Interviewer: How does a small helical binder grip a surface that mixes charged side chains with hydrophobic and aromatic ones? The target is a cupin type-2 domain-containing protein.

Target sequence: MIRHGKASDVKIEKVEMEGAKDAYIQWLIAEEHGAPNFAMRRFTVKPEGFTPYHKHPYEHEIYVLDGEGVVRIEGKDYRIEKDSFVLIPPNLMHQLVNTGDKDLIFLCLIPLKK

Starting binder: GYENLSVEELEEARDEMKKQFVEMMKRVKKLVEEGKVKEEVRERFNDLAIDNFQDGGPGPTALKEAEEALKEFKAYLEEQIKNN

The predicted pose of the binder on its target:
């Protein structure tokens, strides 16, 4: 199955969990579209917003499309901006924080659930 | 199950599952406030919500896992209330 399109046509979900602020997610490519191994998600984090501070037993691969901020990993902040990339290893606490005046927009790839 | 559902049907099922998680979080928060369960119970549920909705999509496998997680949490919650 071929899946192609524009992010503007993909459903936007608010990240409703505790510890998130003004973070939104779009499932661009995932299991329901026929992807066998990885999900590609597009996050939008508004100014002063952030994702939950959390860890899990799988990695994140991140590429920043626009905006600026930090990725907080085990209490240390690493600056990110357009074209930054990040590998977050399994089992490390992490959070993406928008420290700029524009939307922080990034792709995040994770393994699909088995 | 979820395996034969269209993408639209999967998204609807996900929306319904999210409502159940939201309602459970409200219940857990109230129980913690009333001293009927420990703060750790709320933290555990929030982690399940992150795991199943930020890191789990509307696909059949993710929905099945979310359904089972909620079922297991409900049993855990009842035990916590009785043991408090």
């Amino acid at each position: 199955m071929i899946r192609h399109g524009k992010a503007s046509d993909v459903k936007i979900e608010k990240v409703e969990m505790e510890g998130a602020k003004d973070a939104y997610i779009q499932w661009l490519i995932a299991e329901e579209h026929g992807a066998p191994n990885f999900a590609m998600r597009r996050f939008t984090v508004k100014p002063e917003g952030f994702t939950p501070y959390h860890k899990h037993p799988y990695e994140h691969e991140i590429y920043v499309l626009d905006g600026e901020g930090v990725v907080r990993i085990e209490g240390k902040d690493y600056r990110i901006e357009k074209d930054s990339f990040v590998l977050i290893p399994p089992n490390l606490m992490h959070q993406l924080v928008n420290t700029g005046d524009k939307d922080l927009i990034f792709l995040c790839l994770i393994p699909l659930k088995k | 199950g979820y395996e034969n559902l269209s993408v639209e049907e999967l998204e609807e099922a996900r929306d319904e599952m999210k409502k159940q998680f939201v309602e459970m979080m409200k219940r857990v928060k109230k129980l913690v406030e009333e001293g009927k369960v420990k703060e750790e119970v709320r933290e555990r549920f929030n982690d399940l919500a992150i795991d199943n909705f930020q890191d789990g999509g509307p696909g059949p496998t993710a929905l099945k896992e979310a359904e089972e997680a909620l079922k297991e949490f409900k049993a855990y919650l009842e035990e916590q209330i009785k043991n408090n």

Designer: It must pair charges and cover nonpolar patches without crowding them. All structures and outcomes here come from computation, not experiment.

Interviewer: Binder V7, in the first helix, rests against target E32. Is V7→N likely to harm binding?

Designer: No, it is likely neutral. Asparagine keeps that contact, suggesting valine isn't essential. The parent sequence, our best design so far, stays.

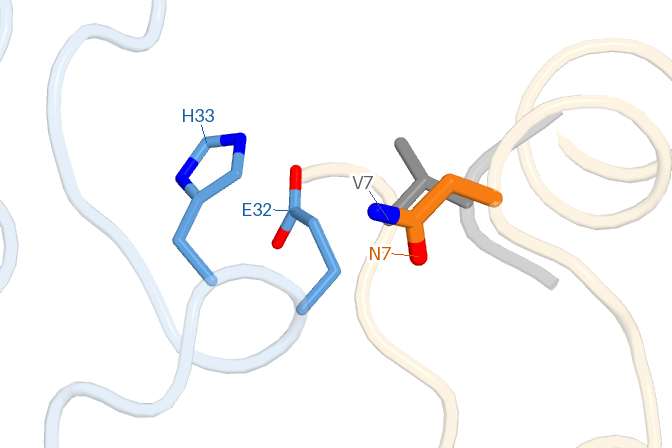
V7→N near target E32 and H33, with the old side chain gray, the new one orange and target residues blue. Each close-up shows one of several predicted models, with close polar atoms joined by dashes; the text follows the consensus of the predictions, so the two can differ.

Interviewer: Q54, in the second helix, touches target F43 and P52, and its backbone hydrogen-bonds to target R41. What is the net effect of Q54→N?

Designer: Essentially none is predicted, so glutamine stays. The shorter amide loses F43 but keeps the other contacts, which apparently suffice.

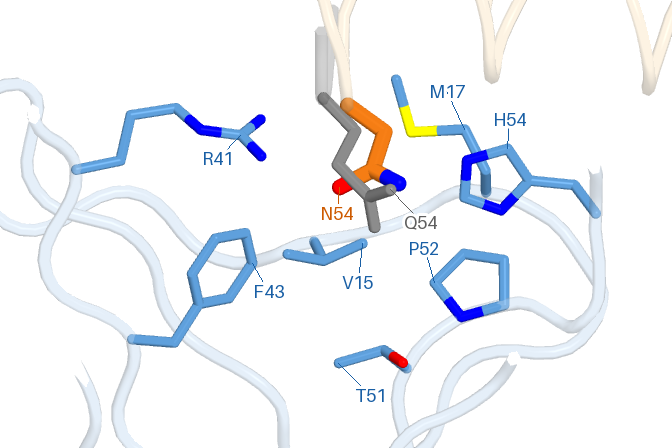
Q54→N near target R41, F43 and P52.

Interviewer: Loop residue G57 grazes target W27. What do you expect from G57→L?

Designer: Probably greatly diminished binding, with no reliable placement on the target. The loop may need glycine's small size or backbone freedom.

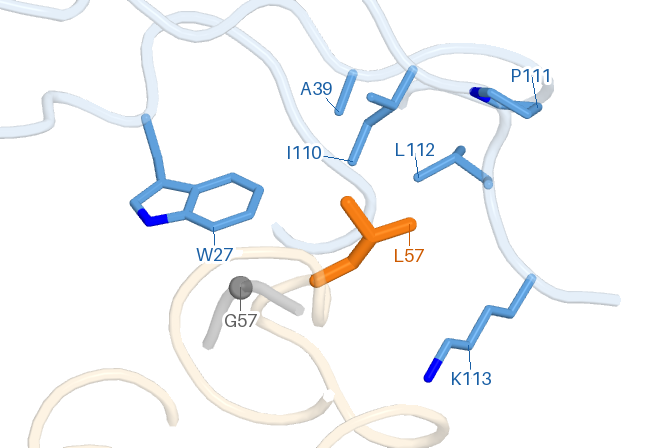
G57→L near target W27 and I110.

Interviewer: Assess whether L10→F/K18→E/N46→Q/D51→S damages binding. Originally these contact target E32 (faintly), E13, E18, and Y58 with K113, respectively.

Designer: It does; predicted binding suffers. F10 meets target E32, but Q46 and S51 lack steady partners, and binder E18 trades a salt bridge for contact with target E16. Acid beside acid plausibly hurts, though no replacement is isolated.

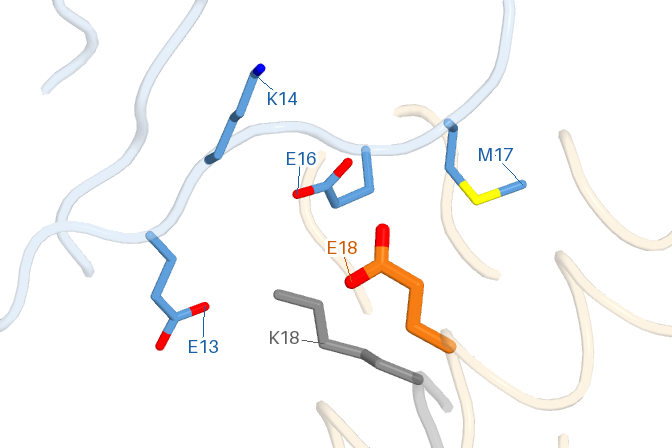
K18→E near target E13 and E16.

Interviewer: R42 and N46 engage target E18, P58 lies against target W27 and E32, and G59's backbone bonds to that E32. Tighter or looser after R42→A/N46→Q/P58→L/G59→L?

Designer: Much looser, by prediction, and no dependable pose emerges. Lost charge pairing or a crowded loop could be responsible.

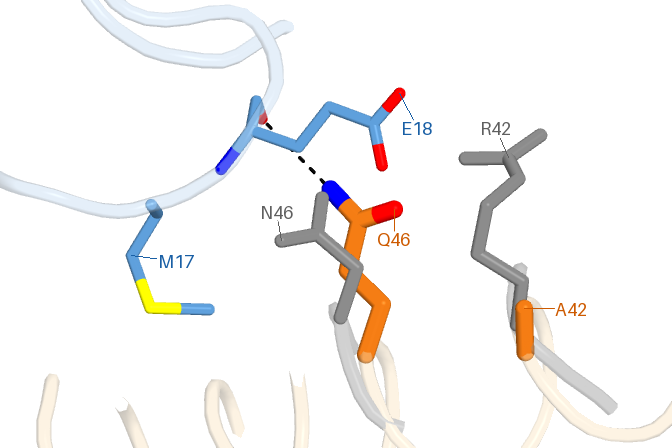
N46→Q and R42→A near target M17 and E18.

Interviewer: R14 and K18 pair with target E13, R42 pairs with target E18, and G56 brushes target W27 and K113. Is binding preserved, improved or reduced following R14→K/K18→Q/R42→H/G56→V?

Designer: Reduced in the model, with the pose uncertain. Less positive charge may suit those glutamates poorly, but valine could also strain the loop.

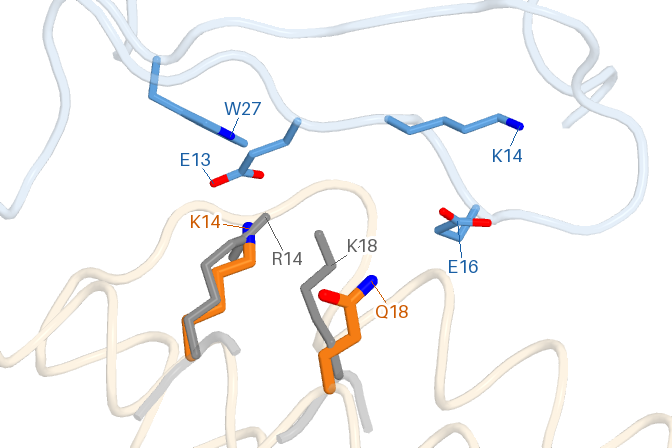
R14→K and K18→Q near target E13 and E16.

Interviewer: Is R14→K/K29→N/G56→A/P60→G likely to be harmful? Besides the R14 and G56 contacts, K29 pairs with target E18 and P60 touches target E31.

Designer: Yes, likely very harmful, and the binder finds no convincing position. Losing a charge and proline's rigidity might contribute, but the causes can't be separated.

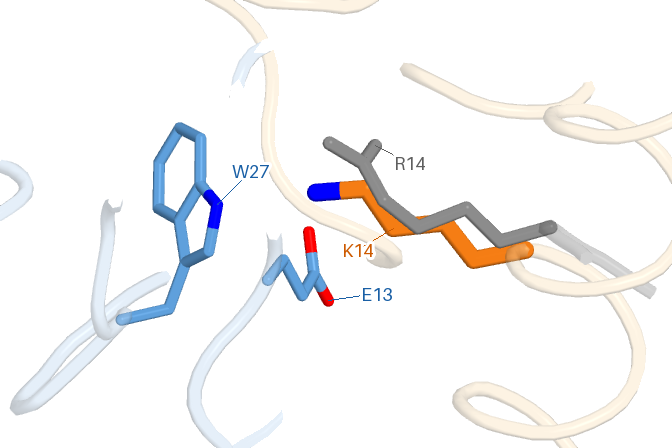
R14→K near target E13 and W27.

Interviewer: What is the net effect of P58→A, where proline leans on target W27 and E32?

Designer: A predicted gain, and this becomes the parent sequence. Alanine gives up W27 but still touches E32 and adds a backbone hydrogen bond to it, probably using the amide hydrogen that proline lacks.

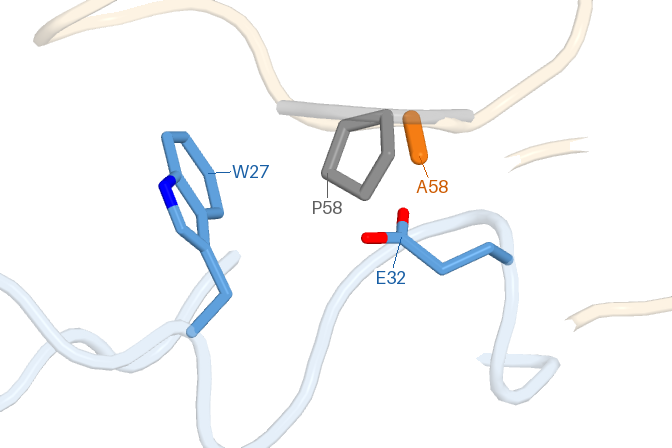
P58→A near target W27 and E32.

Interviewer: R42 forms a salt bridge with target E18. What should we expect from R42→K?

Designer: Probably unchanged binding, so arginine stays. Lysine makes no lasting contact, suggesting this bridge contributes little alone.

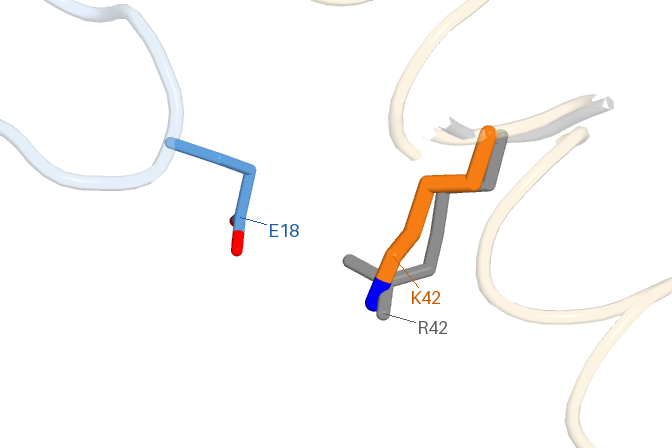
R42→K near target E18.

Interviewer: Does D51→G/G59→F/A62→L/E65→V damage binding? D51 and E65 contact target K113, G59 bonds to target E32, and A62 skims target E31 and K113.

Designer: It does; modelled binding suffers badly, leaving no trustworthy pose. Removing acids near the lysine and adding bulk around the loop are both plausible causes.

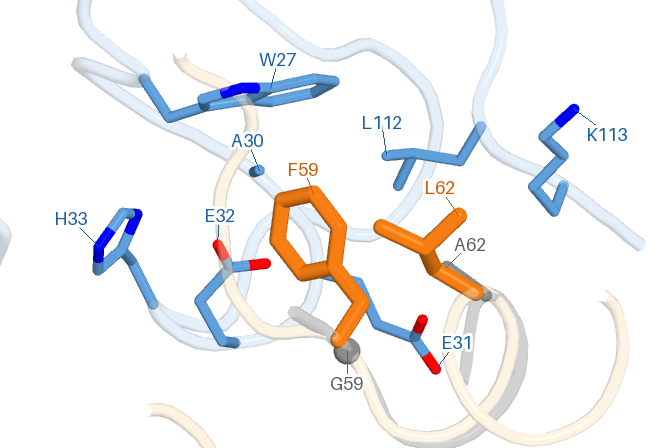
G59→F and A62→L near target E31, E32 and K113, with the variant laid onto the earlier design's pose.

Interviewer: Loop residue D55 pairs with target R41 and hydrogen-bonds to target Y58. Tighter or looser after D55→E?

Designer: Neither, the prediction says, and aspartate stays. Glutamate keeps both bonds, so the carboxylate seems to matter more than its reach.

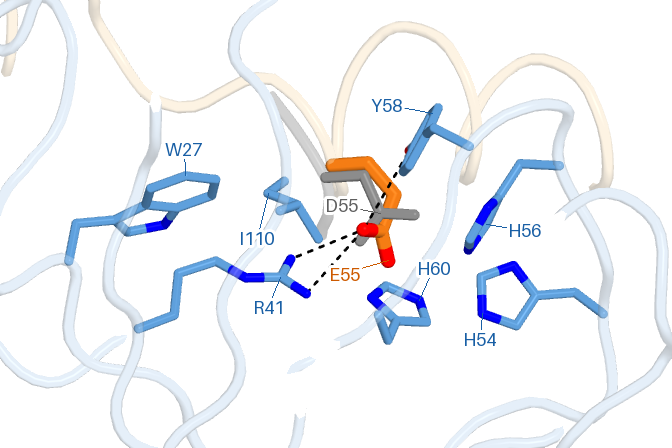
D55→E near target R41 and Y58.

Interviewer: G57 now lightly touches target W27 and E32. Is binding preserved, improved or reduced following G57→Y?

Designer: Sharply reduced, as computed. Tyrosine does lie against W27, so the contacts don't explain the loss. As with leucine, the loop may accommodate a large side chain poorly.

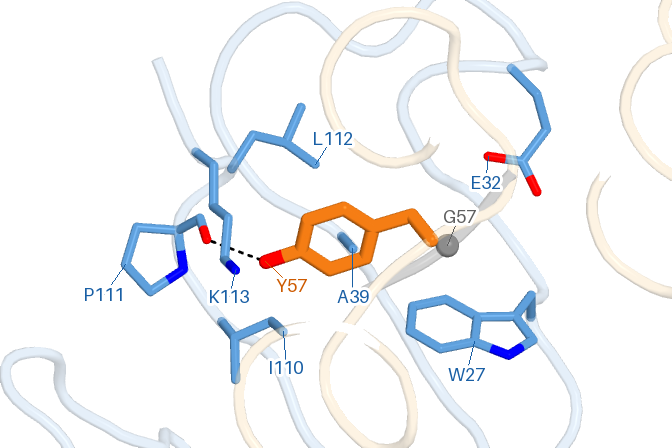
G57→Y near target W27 and E32.

Interviewer: I50, in the second helix, sits against target M17, P52 and H54. Is I50→L likely to hurt?

Designer: No, it is likely beneficial, and it joins the parent sequence. Leucine keeps the same partners, while binder M25 reaches target M17 and binder K18 reaches target K14 and E16. Moving the branch away from the backbone may suit both helix and patch.

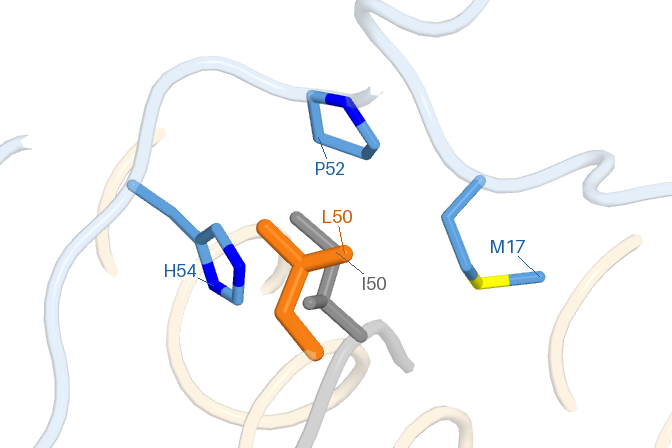
I50→L near target M17, P52 and H54.

Interviewer: A62, in the third helix, makes a backbone hydrogen bond to target E31. What is the net effect of A62→N?

Designer: A predicted loss, so alanine stays. Asparagine bonds to target K113 instead, and binder M25 leaves target M17. The exchange appears unfavorable in this setting.

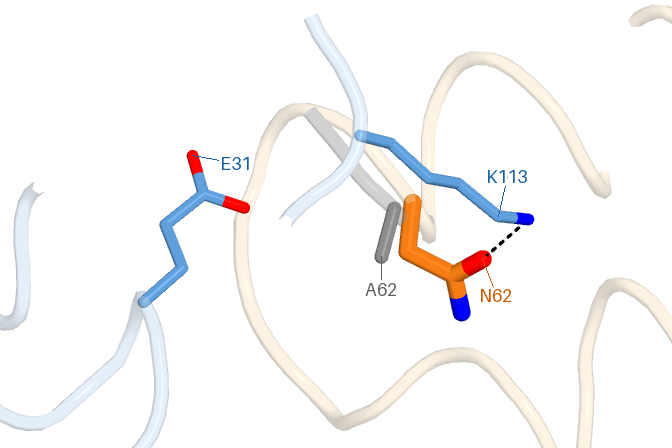
A62→N near target E31 and K113.

Interviewer: Q54 now hydrogen-bonds to target E13 and touches target V15 and M17. What is the expected outcome of Q54→F?

Designer: Probably unchanged binding, leaving the parent sequence as it is. The ring contacts target V15, M17 and F43, perhaps just offsetting the lost hydrogen bond.

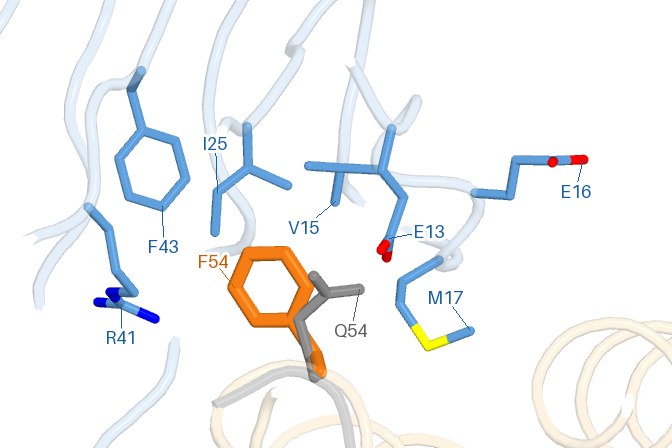
Q54→F near target E13, V15, M17 and F43.

Interviewer: Assess whether R44→K/F53→I/Q54→F/A62→N damages binding. R44 and F53 have no stable target partners; Q54 and A62 sit as just described.

Designer: It doesn't; predicted binding improves, and all are kept. K44 stays unengaged, I53 meets target M17, and N62 bonds to target K113. F54 nestles among target V15, M17, F43, P52 and H54, its backbone bonding to target R41. The smaller I53 may let that ring settle, but no replacement earns sole credit, and neither F54 nor N62 helps alone.

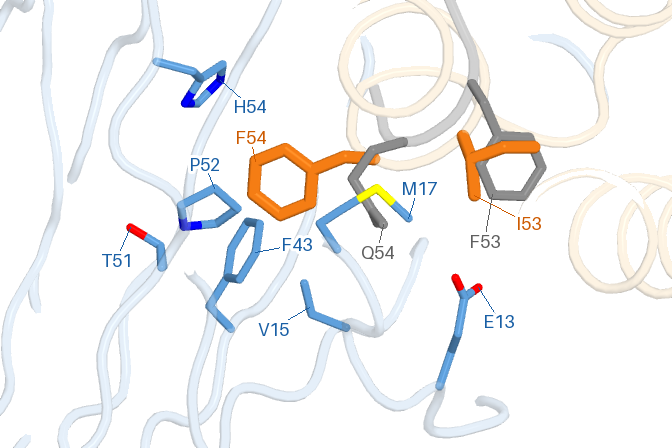
Q54→F and F53→I near target V15, M17, F43 and P52.

Interviewer: Which design is best overall?

Designer: That last variant, carrying R44→K/I50→L/F53→I/Q54→F/P58→A/A62→N. It has a confident modelled interface and is predicted to bind far better than the start.

Final binder: GYENLSVEELEEARDEMKKQFVEMMKRVKKLVEEGKVKEEVREKFNDLALDNIFDGGAGPTNLKEAEEALKEFKAYLEEQIKNN

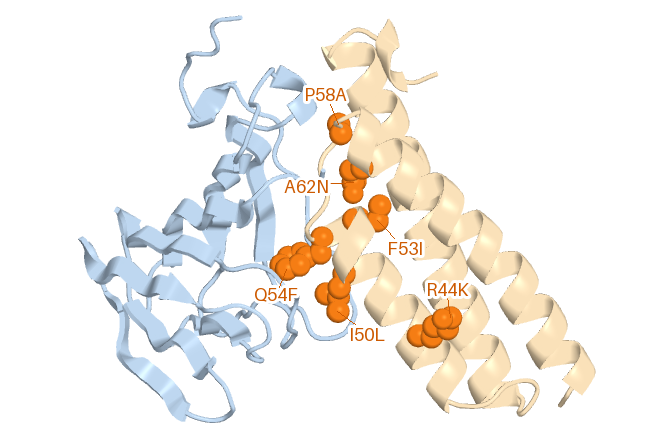
The final complex, with the target pale blue, the binder pale orange and side chains that differ from the start as orange spheres.

Interviewer: What does this target want from a binder?

Designer: The predictions favor a hydrophobic cluster around target M17, with leucine at binder position 50 and isoleucine at 53 alongside phenylalanine at 54. Complementary charges surround it: binder R14 and K18 face target E13, an acid at 55 faces target R41 and Y58, and binder D51 and E65 face target K113. Alanine at 58 and glycine at 59 offer backbone hydrogen bonds to target E32, while binder T61 holds target E31.

Binder positions 7 and 42 tolerate the replacements tried singly. The predictions argue against bulk at 57, against asparagine at 62 by itself and, less firmly, against combinations that strip paired charges or enlarge the loop's glycines.